# Fitting a minibinder to an IS21-like transposase protein

How can a small helical protein grip a surface where charged groups, histidines and greasy side chains lie side by side, many of them on loops? It must cover the nonpolar parts while giving partners to the polar groups it buries. The target posing this problem is a bacterial protein annotated as containing an IS21-like transposase C-terminal domain.

Target sequence: MRVHIDYHVEVDGHFYSVPYQLVKHQLEVRLTGQTVECFHANQRVASHLRSLHKGRHTTQTEHMPKSHREHAEWTPQRLIRWAEQTGPNTAGVIAYILGRRIHPQHGFRACLGILRLSKQHGEARLEAACQRALALGACSYKSLESILRQGLERLPLAQQNLPLLPDEHINLRGPGYYH

Starting binder, 77 residues in three helices: QTLAEQIYESTMRFYDVVDAGRYDEAAHRRFRRALDRAENLFWDLEEKGLMSEEEEADARSAYYYLSKLVAEEKARQ

Predicted complex (target, then binder):
């Protein structure tokens, strides 16, 4: 079994963590009725309760590098840093969405959708839309898509006198609807 | 464009296919191949010293996120 770059091996459709030092290596896997045991150089390097849930991951935190364990949400910081390439207002929107949640991963899909809007509209337009969204307090994928679709990011913010979004169902469904 | 960014672009395409109701066995194989290519490129860049430690960590995080999505979507069939 090959250790993937995310420190997991796939066994019978389920993914199990192994010590991060073993990445790129081939491991011998032994299955019992209740356990999955991984060996490298005739030494047991990992042991897990066997799971029958295909497509799922079982991760023992001690297998991860300390920096990854202390940063349990290591993906959120990468998304924010990616957004900084578009601009500070884009990074601000991404940080806002991720910071509103006890589990920032619940916002990842929305954030990726927002970052993808730059491919459809360009980075300058996305950055301007994010500036408007921050000013209006409307930091969601749907609000940004609506701003960009209507060209509202081109309007002067100092002259904008209506914070009202064009569609009330944005408020009724909330940021989590888009997951 | 970093490797992490390339993987996140594949993640966006994954969502497009799923949202359109077009995630079938052929789509699954395409995303599995995208993960394999990302892993091969990771090792090629690492061997050549072309990634910082931060870029490596970012690519691993992006790989992990897409790998989970692809595996979970396959299991939902």
């Amino acid at each position: 079994m090959r250790v993937h770059i995310d420190y997991h091996v796939e066994v019978d459709g389920h993914f199990y963590s192994v010590p991060y030092q073993l990445v790129k290596h081939q491991l011998e896997v032994r299955l019992t009725g209740q356990t999955v045991e991984c060996f490298h150089a005739n030494q047991r390097v990992a042991s897990h309760l066997r799971s029958l849930h295909k497509g799922r991951h079982t991760t023992q935190t001690e297998h991860m590098p300390k920096s990854h364990r202390e940063h349990a949400e290591w993906t959120p910081q990468r998304l924010i840093r990616w957004a900084e390439q578009t601009g500070p207002n884009t990074a601000g929107v991404i940080a806002y969405i991720l910071g509103r949640r006890i589990h920032p991963q619940h916002g990842f899909r929305a954030c990726l959708g927002i970052l993808r809007l730059s491919k459809q509209h360009g980075e300058a337009r996305l950055e301007a839309a994010c500036q408007r969204a921050l000013a209006l307090g409307a930091c969601s994928y749907k609000s940004l898509e609506s701003i960009l679709r209507q060209g509202l990011e081109r309007l002067p913010l100092a002259q904008q006198n209506l914070p009202l979004l064009p569609d009330e169902h944005i408020n009724l469904r909330g940021p989590g609807y888009y997951h | 464009q970093t490797l992490a960014e390339q993987i996140y672009e594949s993640t966006m395409r994954f969502y497009d296919v799923v949202d359109a109701g077009r995630y079938d066995e052929a789509a699954h194989r395409r995303f599995r191949r995208a993960l394999d290519r990302a892993e091969n490129l990771f090792w090629d860049l690492e061997e050549k010293g072309l990634m910082s430690e931060e870029e490596e960590a970012d690519a691993r995080s992006a790989y992990y996120y897409l790998s989970k999505l692809v595996a979970e979507e396959k299991a939902r069939q």

All structures and binding outcomes here are computed predictions, not measurements. Each variant is made from the best design so far, called the working design, and compared with it. Edits always name binder residues.

## 1. Y15W

Does Y15W, in helix 1, undermine what the working design does well?

Result: No, it is predicted to keep pace. Tyrosine and tryptophan both lie against target R109, so the larger ring seems to do the same job. The edit is not kept.

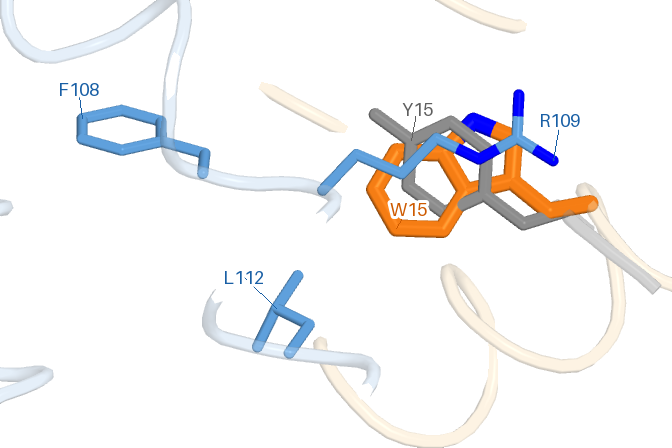
Y15W beside target F108, R109 and L112, with the old side chain gray, the new one orange and target residues blue. Each close-up shows one of several predicted models, with close polar atoms joined by dashes; only those that persist from model to model count as bonds in the text.

## 2. M12D + L69W

Is M12D + L69W, in helices 1 and 3, likely to strengthen binding?

Result: No, the prediction is that it weakens it. Binder M12 rests against target W82 and R116, whereas aspartate only grazes target R109. The new tryptophan reaches target Q105 and F108, but the binder shifts, and its E5 and Y8 leave target W82. Losing that nonpolar cover may be the cost, though neither edit can be blamed alone. Both are set aside.

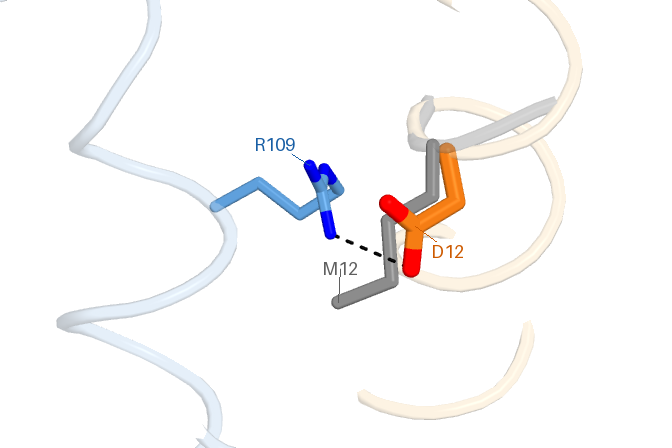
M12D near target R109, with the old binder laid onto the new pose.

## 3. E72Q

Is the E72Q variant, edited in helix 3, a weaker or stronger partner?

Result: Apparently neither, as modelled. Acid and amide both just brush target G55, suggesting that the charge matters little here. The working design stays.

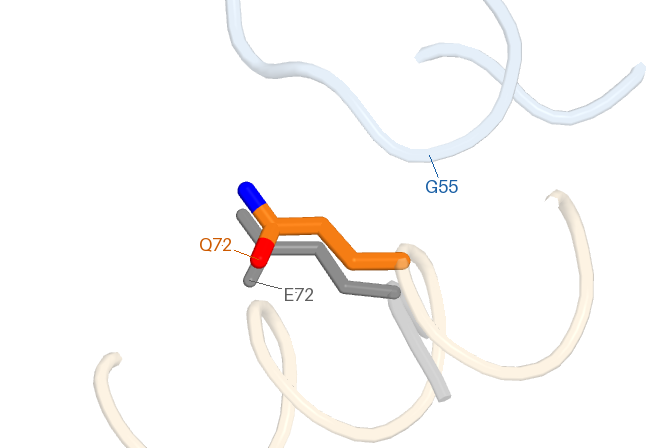
E72Q near target G55.

## 4. Y63H

Does Y63H, in helix 3, undermine the existing interface?

Result: Yes, it is predicted to. Binder Y63 spans the target loop of H4, I5 and D6 and hydrogen-bonds to H4. Histidine touches only I5, and binder R60 also loses target Y7. The smaller ring seems unable to cover the loop, and tyrosine stays.

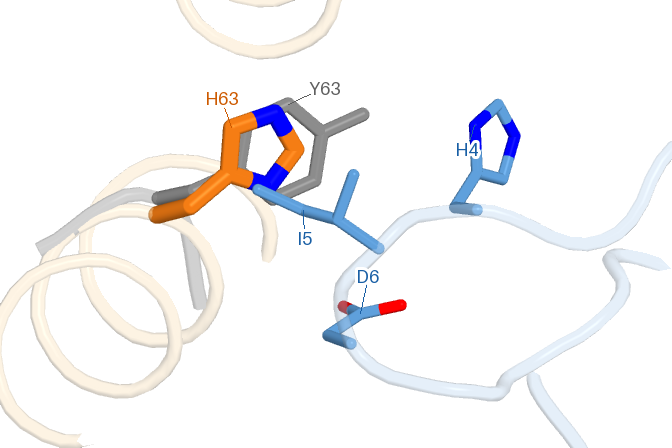
Y63H with target H4, I5 and D6.

## 5. Y15W + W43L

Is Y15W + W43L, in helices 1 and 2, likely to strengthen binding?

Result: Yes, the prediction favors it. Binder W15 touches target L112 as well as R109, while binder T11 loses L112. Leucine at 43 keeps target I5 and K24 but gives up V23. Since Y15W alone changes little, the gain seems to need W43L, perhaps because a compact side chain sits more easily beside I5. Both edits enter the working design.

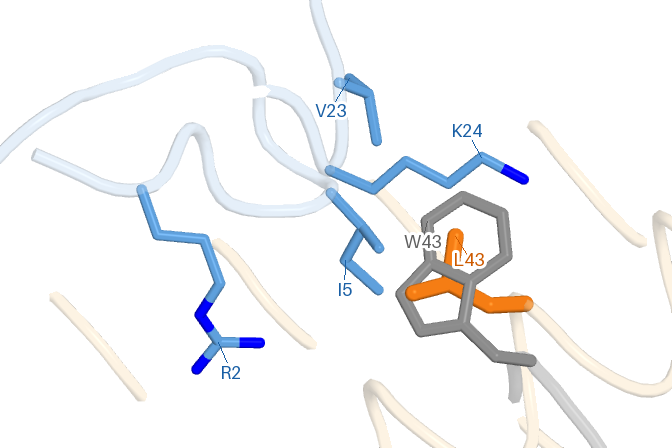
W43L with target R2, I5, V23 and K24.

## 6. R32K + Y63H

Is the R32K + Y63H variant, edited in helices 2 and 3, a weaker or stronger partner?

Result: Far weaker, by prediction. Binder R32 has no steady contact, and lysine only skims target E10. Histidine at 63 again keeps target I5 but loses H4 and D6. That echoes variant 4, though it does not explain the size of the drop. Neither edit is kept.

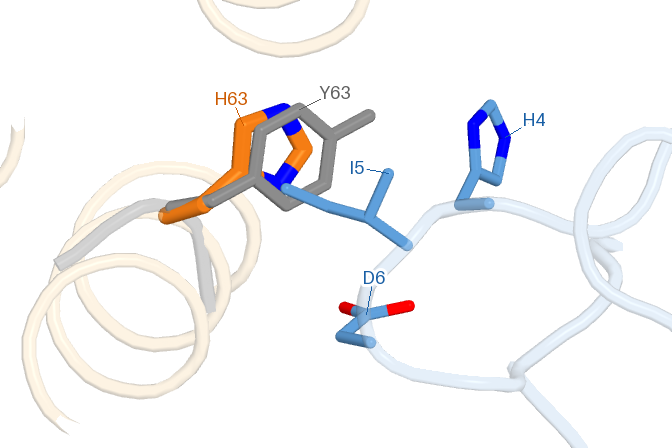
Y63H with target H4, I5 and D6.

## 7. E72D

Does E72D, in helix 3, undermine the working design's strengths?

Result: Yes, predicted binding falls. Both acids make only glancing contact with target G55 and R56, so the contacts do not explain the loss. Aspartate's poorer fit to helices is one possibility. The edit is dropped.

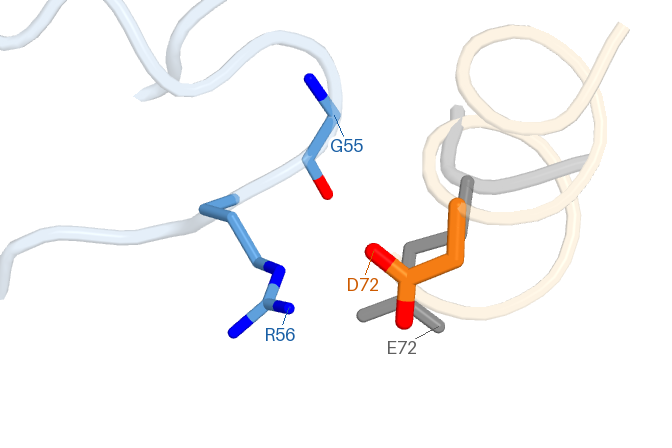
E72D near target G55 and R56.

## 8. E39T + Y63A

Is E39T + Y63A, in helices 2 and 3, likely to strengthen binding?

Result: No, it is expected to weaken it. Binder E39 forms a salt bridge with target R2 and hydrogen-bonds to H4 and the I5 backbone. Threonine still touches H4 and I5 and keeps the backbone bond, but loses the other polar links. Alanine at 63 touches only target I5. Both edits thin the hold on the same loop, and neither is kept.

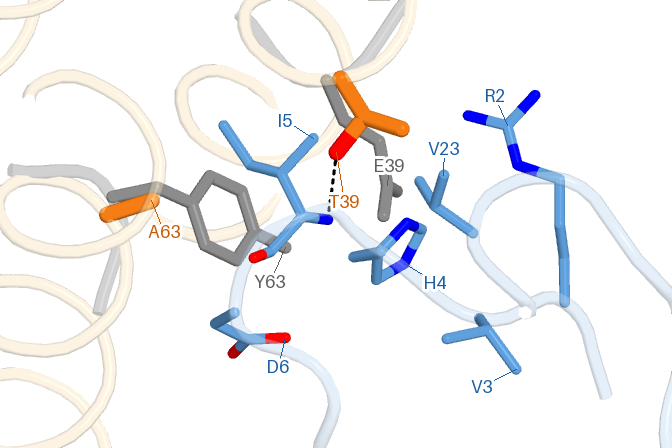
E39T + Y63A with target R2, V3, H4, I5, D6 and V23.

## 9. A71K

Is the A71K variant, edited in helix 3, a weaker or stronger partner?

Result: Weaker, the modelling suggests. Alanine sits against target F15 and G55. Lysine keeps F15 and adds a salt bridge to target D6, but binder R60 loses its bond to the target I5 backbone and binder Y63 leaves target H4. The new ion pair may come at the expense of the loop's fit. Alanine stays.

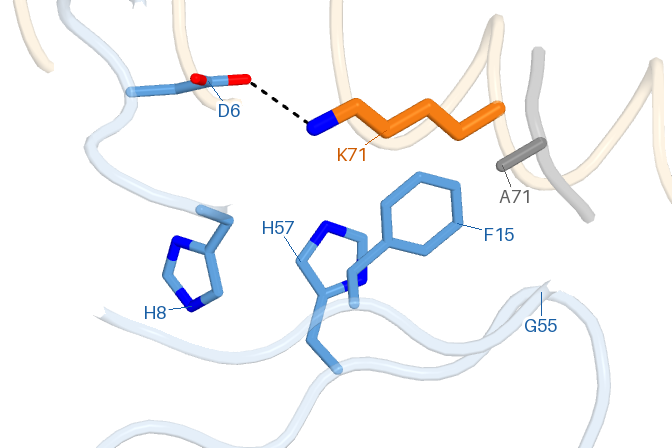
A71K with target D6, H8, F15, G55 and H57.

## 10. E39T

Does E39T on its own undermine the interface?

Result: Yes, it is computed to. Threonine touches only target I5, with none of glutamate's bonds to R2, H4 or the backbone. A short, neutral side chain seems unable to serve these partners, even with binder Y63 in place. The edit is discarded.

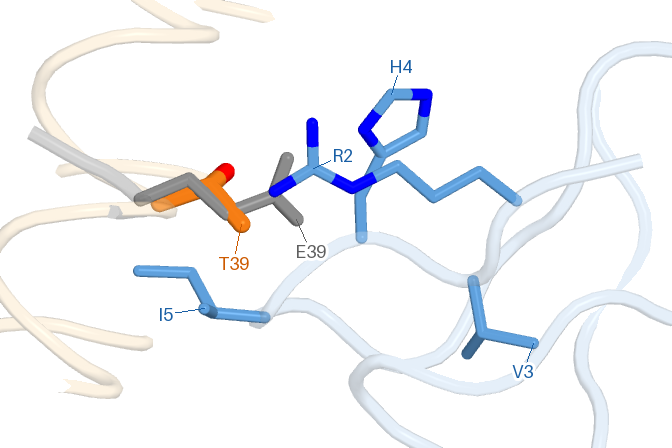
E39T with target R2, V3, H4 and I5.

## 11. L43M

Is L43M, in helix 2, likely to strengthen binding?

Result: No, predicted binding weakens. Both side chains touch target I5 and K24, so the contacts offer no explanation, although flexible methionine may cost more to hold still. Leucine stays.

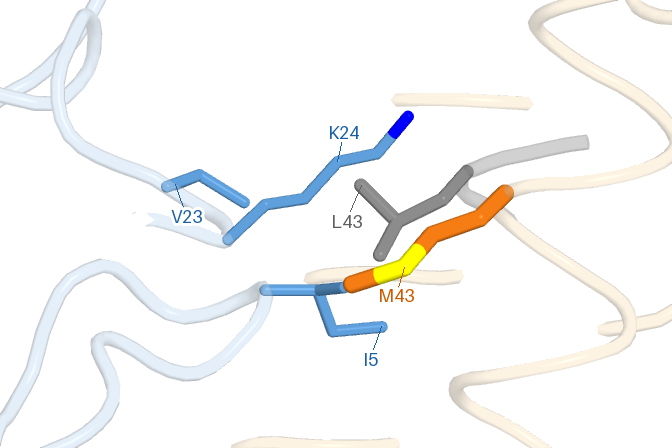
L43M with target I5, V23 and K24.

## 12. E39D + D58T

Is the E39D + D58T variant, edited in helices 2 and 3, a weaker or stronger partner?

Result: Weaker, as modelled. Aspartate at 39 keeps the bonds to target R2 and H4 but no longer reaches I5 or its backbone. Threonine at 58 still touches target R78, without the salt bridge. Lost reach, lost charge or both could be responsible, and neither edit is kept.

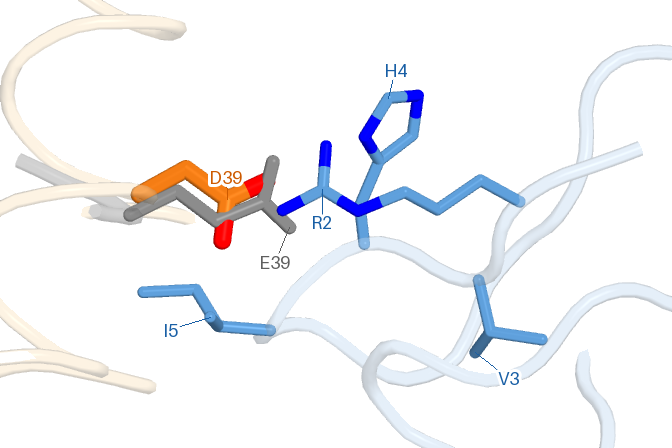
E39D with target R2, V3, H4 and I5.

## 13. M12D + Y64M

Does M12D + Y64M, in helices 1 and 3, undermine what already works?

Result: No, it is predicted to build on it. Binder position 12 gives up contact with target L112 and gains a salt bridge to R116, a partner aspartate does not find in variant 2. Methionine at 64 keeps target D6, H8 and H57 and trades E73 for Y7, perhaps molding to the loop better than a rigid ring. The credit cannot be divided, and both edits are carried forward.

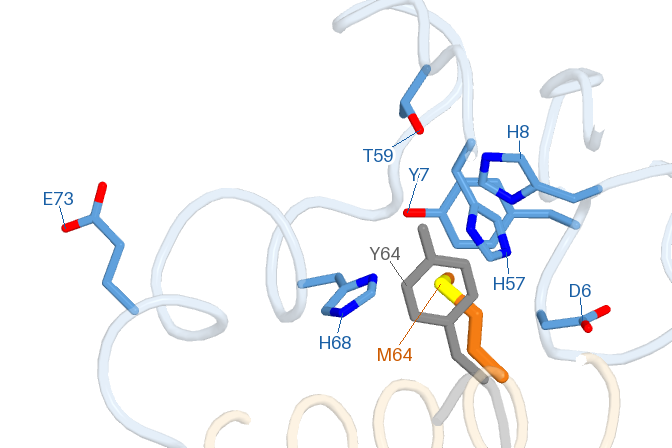
Y64M with target D6, Y7, H8, H57, T59, H68 and E73.

## 14. E39I + E53K

Is E39I + E53K, in helices 2 and 3, likely to strengthen binding?

Result: No, it is predicted to weaken it greatly. Lysine might be expected to relieve the repulsion between binder E53 and target E70, but isoleucine cannot supply the polar bonds of binder E39. The variant has no reliable modelled placement, so its contacts cannot be read. Both edits are dropped.

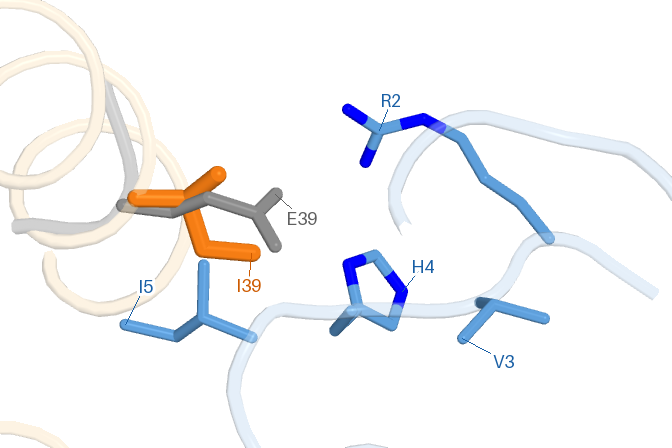
E39I with target R2, V3, H4 and I5, the variant laid onto the earlier design's pose.

## 15. S67R + E72Q

Is the S67R + E72Q variant, edited in helix 3, a weaker or stronger partner?

Result: Stronger, it appears from the prediction. The binder's serine scarcely reaches target D6. Arginine forms a salt bridge with it, lies against target H4 and hydrogen-bonds to the H8 backbone. Binder Q72 settles against target G55. Arginine is the likelier contributor, since E72Q alone is neutral in variant 3, though on an earlier design. Both edits are kept.

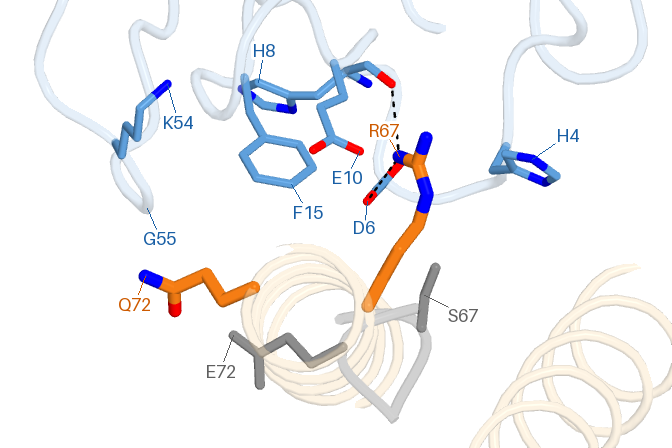
S67R + E72Q with target H4, D6, H8, E10, F15, K54 and G55.

## 16. E39L

Does E39L, in helix 2, undermine the working design?

Result: Yes, severely, according to the prediction. Leucine cannot make glutamate's hydrogen bonds to target H4 and the I5 backbone, and no dependable binding arrangement emerges. This single edit suggests that nonpolar bulk cannot stand in for those bonds. Glutamate stays.

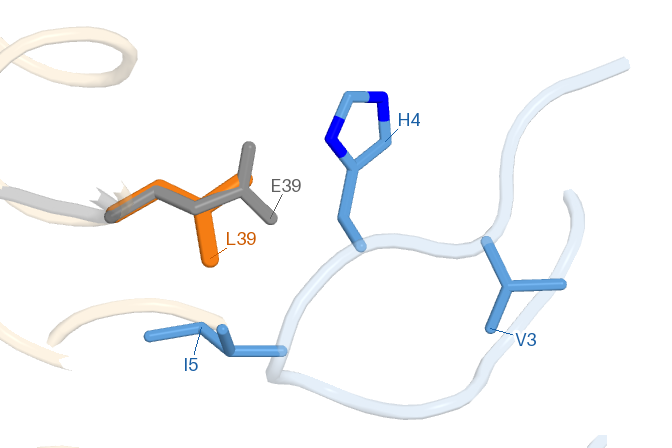
E39L with target V3, H4 and I5, the variant laid onto the earlier design's pose.

## 17. L69W

Is L69W on its own, in helix 3, likely to strengthen binding?

Result: Yes, the modelling says it is. Leucine has no lasting target contact, whereas tryptophan lies against target P104 and Q105, plausibly because its broad ring spans the gap. Binder Y65 also gains a hydrogen bond to target E73, while binder M64 loses target Y7. The edit is kept, so its poor showing in variant 2 apparently depends on context.

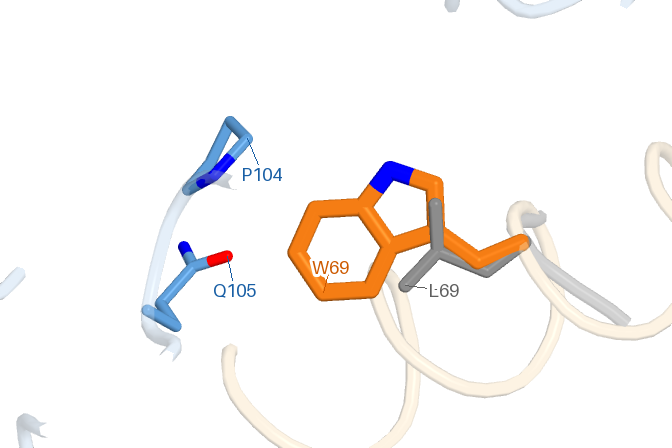
L69W with target P104 and Q105.

## What the target wants

The best design carries M12D + Y15W + W43L + Y64M + S67R + L69W + E72Q. It is predicted to bind far better than the start, with a confidently modelled interface.

Final sequence: QTLAEQIYESTDRFWDVVDAGRYDEAAHRRFRRALDRAENLFLDLEEKGLMSEEEEADARSAYMYLRKWVAQEKARQ

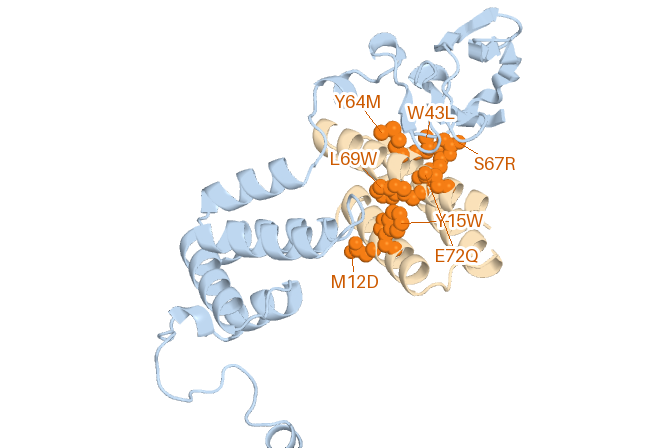
The final complex, with the target pale blue, the binder pale orange and side chains that differ from the start as orange spheres.

Above all, the predictions favor a close hold on the target's H4, I5 and D6 loop. Binder position 39 suits glutamate, whose length and acidic tip reach target R2, H4 and the I5 backbone. Tyrosine at 63 covers the loop, leucine at 43 flanks target I5, and arginine at 67 pairs with target D6. Binder F42 and R60, never edited, also hold I5, and the paired edit at 64 suggests that methionine fits alongside.

Farther out, they favor a large aromatic at binder position 69 against target P104 and Q105. Helix 1's contacts are less settled: in the final model, binder D12 and W15 lie by target H106, and binder E5 takes over the salt bridge to target R116.

The predictions argue against shorter or nonpolar residues at binder position 39, smaller ones at 63, methionine at 43, lysine at 71 and aspartate at 72. A new salt bridge appears worthwhile only when it leaves the hold on the loop intact.